Student: The target is a bacterial polyketide cyclase: MKQQRIEIAEEFDAPVHQVFRFFSEHENLKSIFSPAKIRRISDGEPARNGVGSAREMRVPGAPPFVETVTAYQENELIEYRITRGSPLRDHLGVMRFVPIDERRTYFHYVITFEGKVPFVAPVVRHVLEGSIRRGLGKVATRRLWG
The starting design is a 76-residue minibinder: MPERLSDSDMAFLRFMLSIAEPSEALERDMERIIRYLERMAREAEDPEDRAAFRLRAGQSRALLEALEARREALEQ
How does it sit?

Tutor: Two helices cover a largely hydrophobic surface. On the binder's first helix, F12 meets target P87 and V124, F15 meets target P35, V59 and P60, and D9 forms a salt bridge with target K116. On the second, L26 rests against target V123, H126 and V127, while I33 and Y36 contact the target loop around F119. All structures and binding effects here come from computation, not measurement.

Student: What does L13V do?

Tutor: It is predicted to bind far worse. L13 in the first helix rests on target V123, whereas valine only grazes target V120, probably lacking the reach to fill that space.

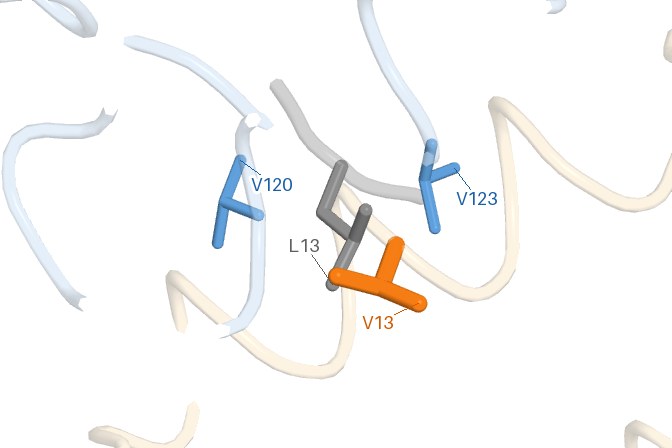
L13V near target V120 and V123, with the old side chain gray, the new orange and target residues blue. These views use one predicted model apiece and draw its polar contacts as dashes; the text follows the consensus of the predictions, so the two can differ.

Student: And E3L+Y36L?

Tutor: The calculation strongly disfavors it. Y36 spans target V117, P118 and F119, but leucine keeps only F119, which the new L3 also reaches. Losing the broad ring may matter, though neither substitution is isolated.

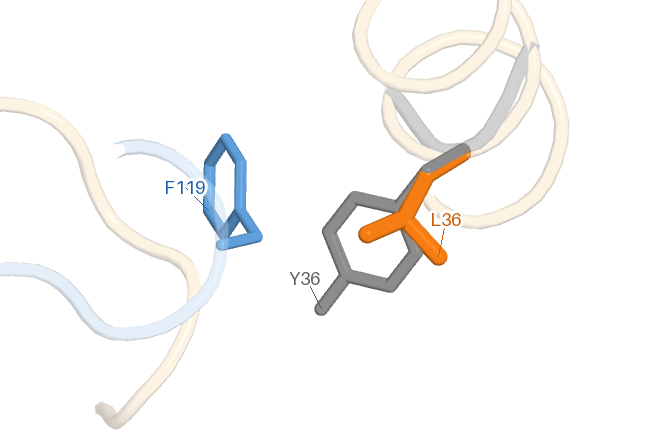
Y36L beside target F119, with the old binder laid onto the new pose.

Student: What about P2Y?

Tutor: Predicted binding is essentially unchanged. P2, in the binder's opening loop, has no steady partner. Tyrosine reaches target M1 and P118 without evident benefit and is not kept.

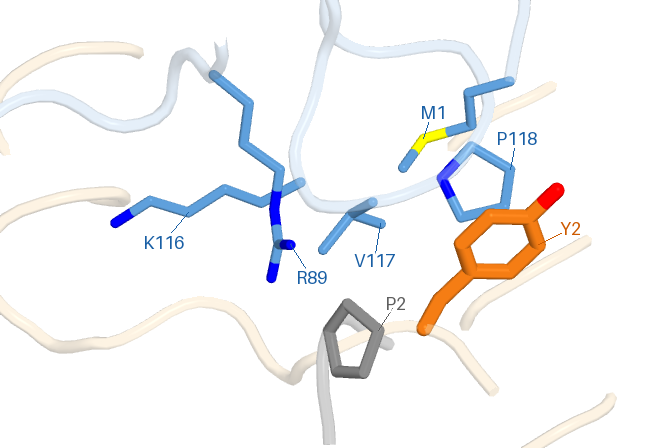
P2Y with target residues including M1 and P118.

Student: How does R4K+R32Q fare?

Tutor: It is computed to be about neutral, so the start remains the current lead. Position 4 still brushes target V117, and glutamine lies against target F119 as arginine does, suggesting that this contact needs no charge.

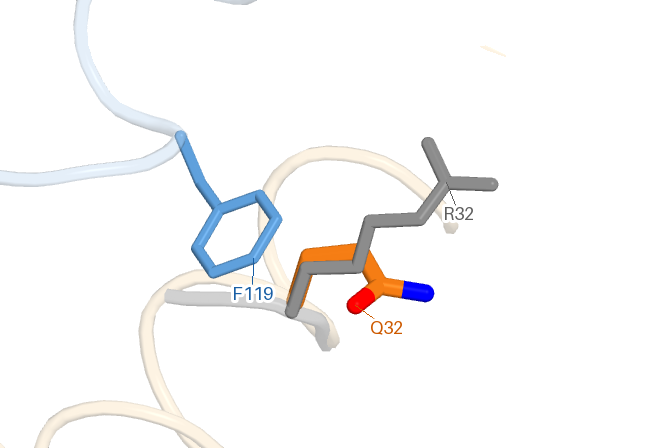
R32Q beside target F119.

Student: And P2D+L26F?

Tutor: This candidate is predicted to diminish binding greatly and has no reliable pose. Phenylalanine may be too bulky for leucine's place against target V123, H126 and V127, but the new charge at position 2 could contribute.

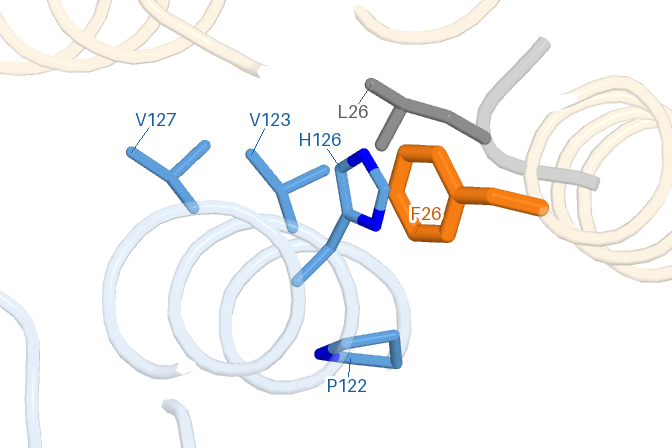
L26F near target P122, V123, H126 and V127.

Student: What happens with F12Y+L26G?

Tutor: It is computed to be highly unfavorable, and the binder's placement becomes uncertain. Tyrosine adds a hydroxyl where F12 meets nonpolar target P87 and V124, while glycine removes a packing side chain and can loosen a helix. Either could be responsible.

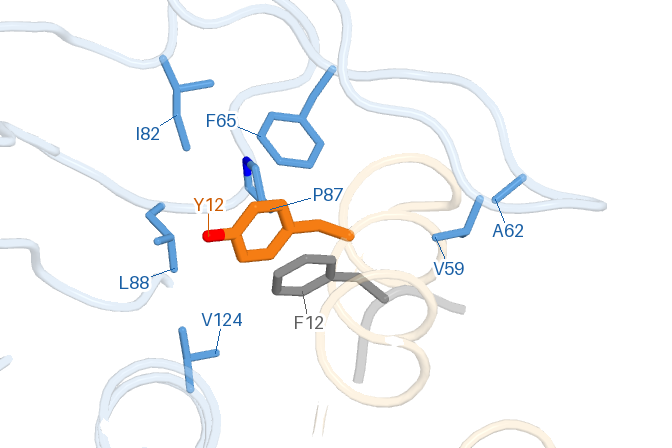
F12Y amid target residues including F65, P87, L88 and V124.

Student: What about L17M+L26V?

Tutor: It is predicted to bind better and becomes the current lead. The local contacts do not explain why: M17 only skims target V123 and V127, where L17 packed against V123, and V26 retains just target V127. Elsewhere, binder F12 gains target F65 and L88, so the first helix may settle more snugly.

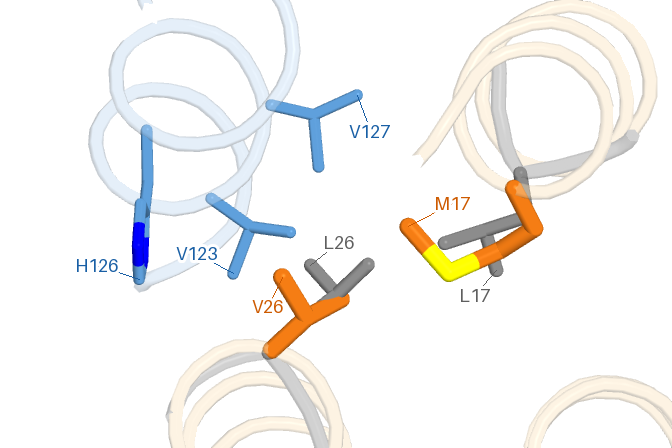
L17M+L26V near target V123, H126 and V127, with the old binder laid onto the new pose.

Student: And F15L?

Tutor: That is predicted to destabilize the complex greatly. In the current lead, F15 covers target A36 and the strand residues M57, R58, V59 and F65. Leucine holds only V59, suggesting that this patch needs a wide aromatic face.

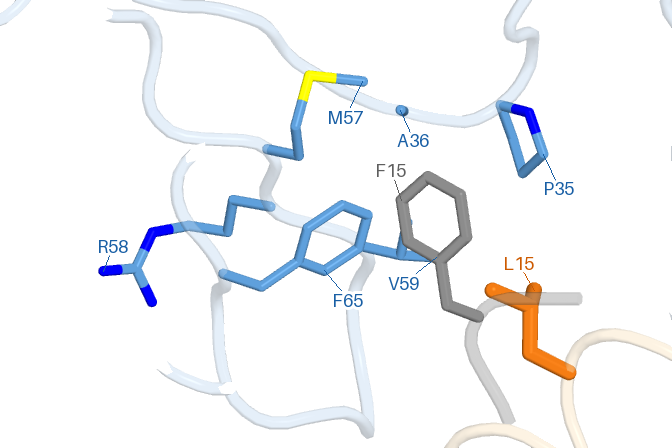
F15L with target P35, A36, M57, R58, V59 and F65.

Student: How about R14D+D29L?

Tutor: The pair is heavily disfavored by the calculation, with no dependable pose. Binder R14 lies against target G61 and A62, while D29 touches target V123 and hydrogen-bonds to target H126. Leucine cannot make that bond, and aspartate shortens position 14 and reverses its charge. Both may cost something.

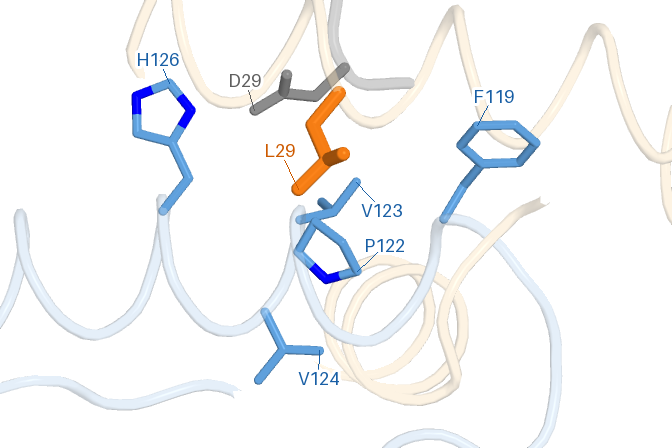
D29L near target V123 and H126, with the variant laid onto the earlier pose.

Student: What does R4N+V26L do?

Tutor: It is predicted to boost binding, and both substitutions carry forward. Position 4 still only brushes target V117. The restored L26 reaches target H126 as well as V127, although binder D29 loses its packing against target V123. Leucine's reach is a plausible reason, but its share is not isolated.

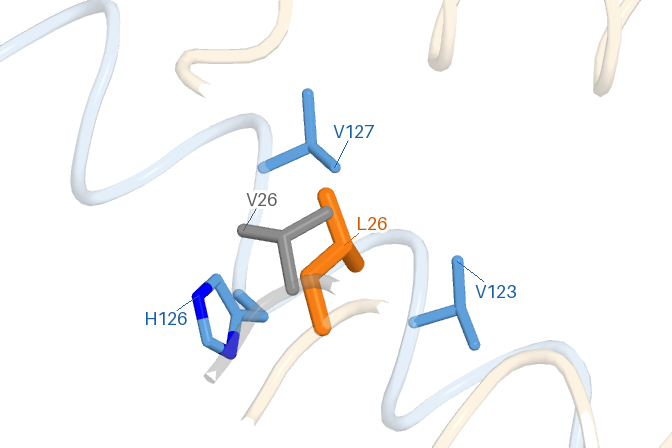
V26L beside target V123, H126 and V127.

Student: And D9A?

Tutor: It is predicted to bind much worse. D9 leans on target P87, while alanine has no steady partner and cannot form the starting design's salt bridge to target K116. Binder F12 also loses target F65 and I82, so aspartate may help position the first helix.

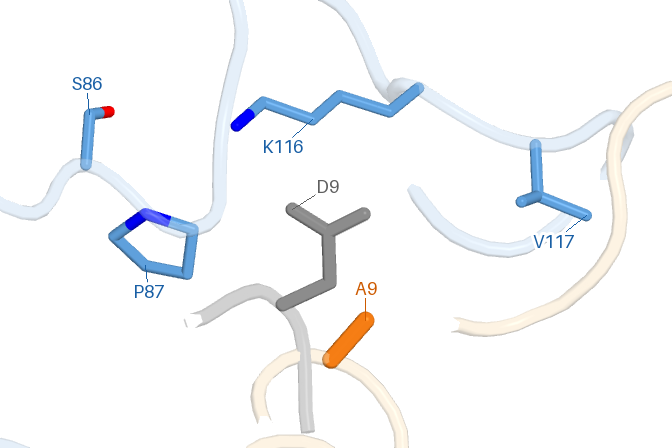
D9A near target S86, P87, K116 and V117.

Student: What about L5I+R14P?

Tutor: That is computed to be very unfavorable. Position 5 loses target V117, and position 14 loses target A62. Proline probably also distorts the first helix, though the two substitutions' effects cannot be separated.

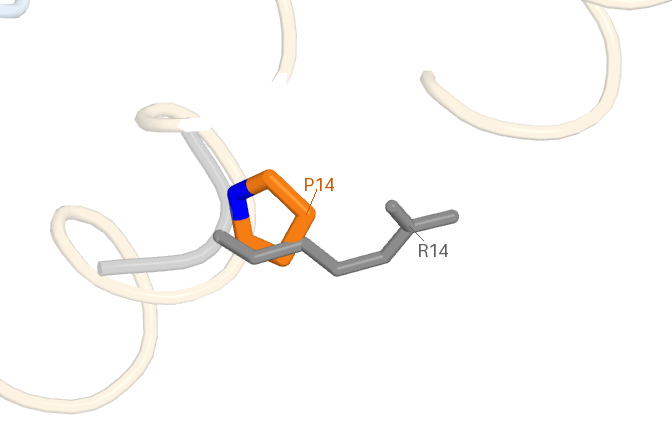
R14P, with the old binder laid onto the new pose and no target residue close enough to draw.

Student: How does L26S+R32V fare?

Tutor: It is predicted to diminish binding sharply, leaving no trustworthy pose. Small, polar serine is unlikely to replace leucine against target H126 and V127. Valine offers less reach toward target F119 than arginine and suits helices less well, so it may share the blame.

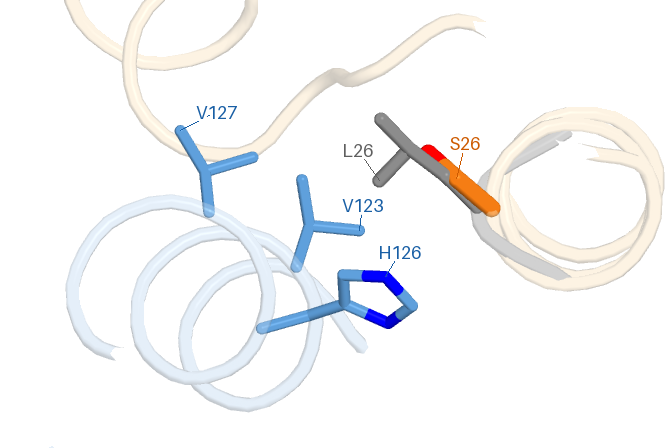
L26S near target V123, H126 and V127, with the variant laid onto the earlier pose.

Student: And D9P+L26M?

Tutor: The calculation strongly disfavors this candidate and cannot place it confidently. Proline removes the aspartate beside target P87 and may strain the helix. Methionine stays hydrophobic, but whether it can replace leucine against target H126 and V127 is unresolved.

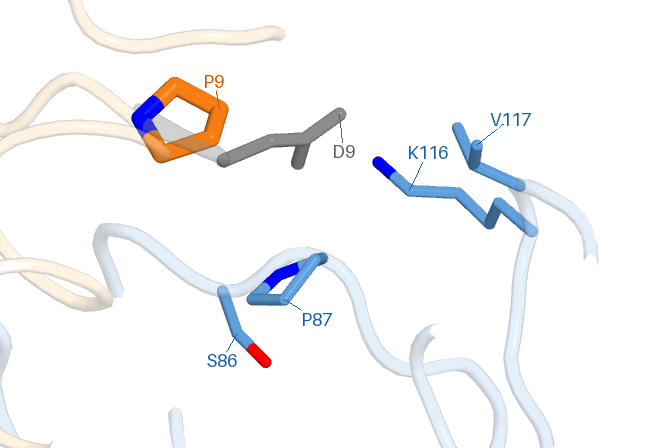
D9P near target P87 and K116, with the variant laid onto the earlier pose.

Student: What does I33L do?

Tutor: It is predicted to stabilize the complex and joins the current lead. Leucine keeps target F119 and V120 while giving up V123. Elsewhere, binder E3 gains a salt bridge to target R89, D9 packs against target K116, and F12 adds target S86. Leucine's different branching may let the whole binder seat better.

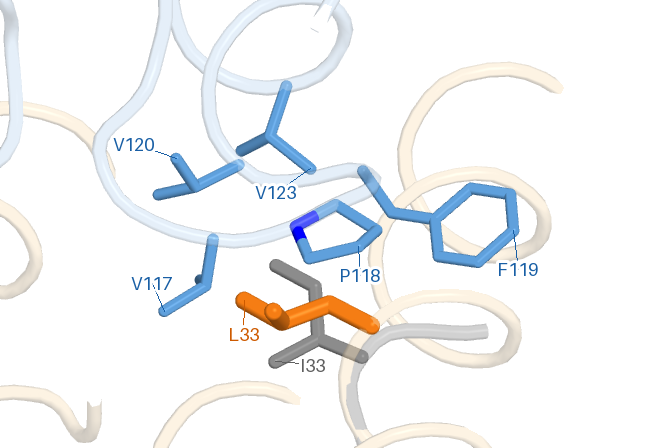
I33L with target V117, P118, F119, V120 and V123.

Student: How about F12M?

Tutor: It is predicted to bind worse. F12 nestles among target F65, I82, S86, P87, L88 and V124, whereas methionine meets target V59, A62 and F65. Binder D9 also loses its salt bridge. A flexible chain seems to fill this pocket less well than a ring.

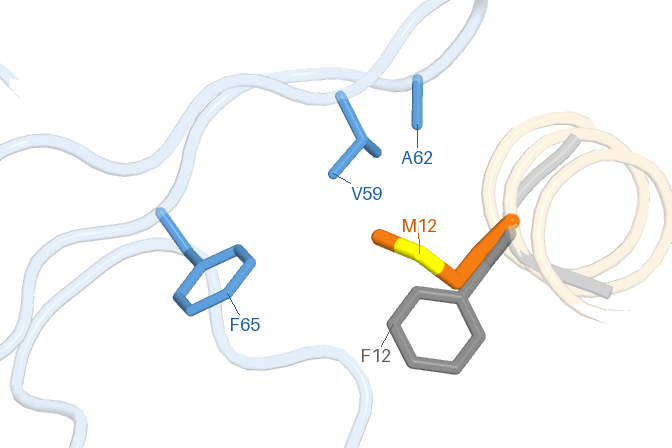
F12M near target V59, A62 and F65, with the old binder laid onto the new pose.

Student: And L33Q?

Tutor: It is computed to be strongly unfavorable. Glutamine keeps target F119 but loses V120, the pose shifts, and binder F12 loses target I82 and S86. A polar amide probably suits this greasy patch poorly.

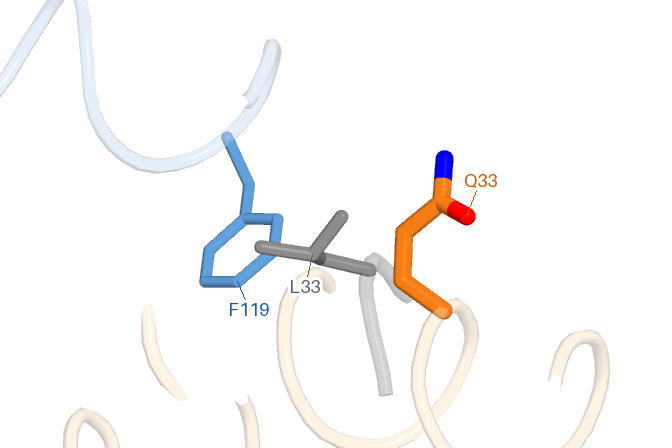
L33Q beside target F119, with the old binder laid onto the new pose.

Student: Which candidate ranks highest overall?

Tutor: The one carrying R4N+L17M+I33L, predicted to bind far better than the start, with a confidently modelled interface: MPENLSDSDMAFLRFMMSIAEPSEALERDMERLIRYLERMAREAEDPEDRAAFRLRAGQSRALLEALEARREALEQ

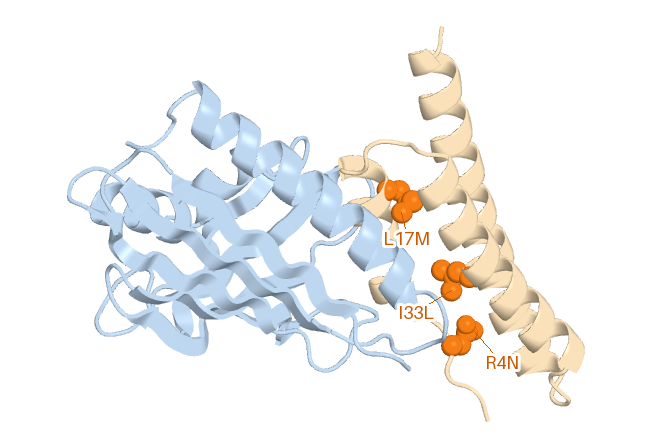
The final complex, with the target pale blue, the binder pale orange and side chains that differ from the start as orange spheres.

Student: So what does this target want from a binder?

Tutor: On the first helix, the predictions favor phenylalanine at 12 for the pocket around target P87 and L88, and at 15 for the strand surface around target V59. They also favor aspartate at 9 near target K116, and leucine over valine at 13.

On the second helix, they favor leucine at 33 against target F119 and V120. Paired substitutions suggest, less firmly, keeping L26 by target V127, D29 for its hydrogen bond to target H126, and Y36 over target P118 and F119. Binder positions 2, 4 and 32 tolerate some changes.

The predictions argue against replacing the aromatic anchors or making position 33 polar. More tentatively, they also disfavor proline in the first helix and a tiny or aromatic side chain at 26.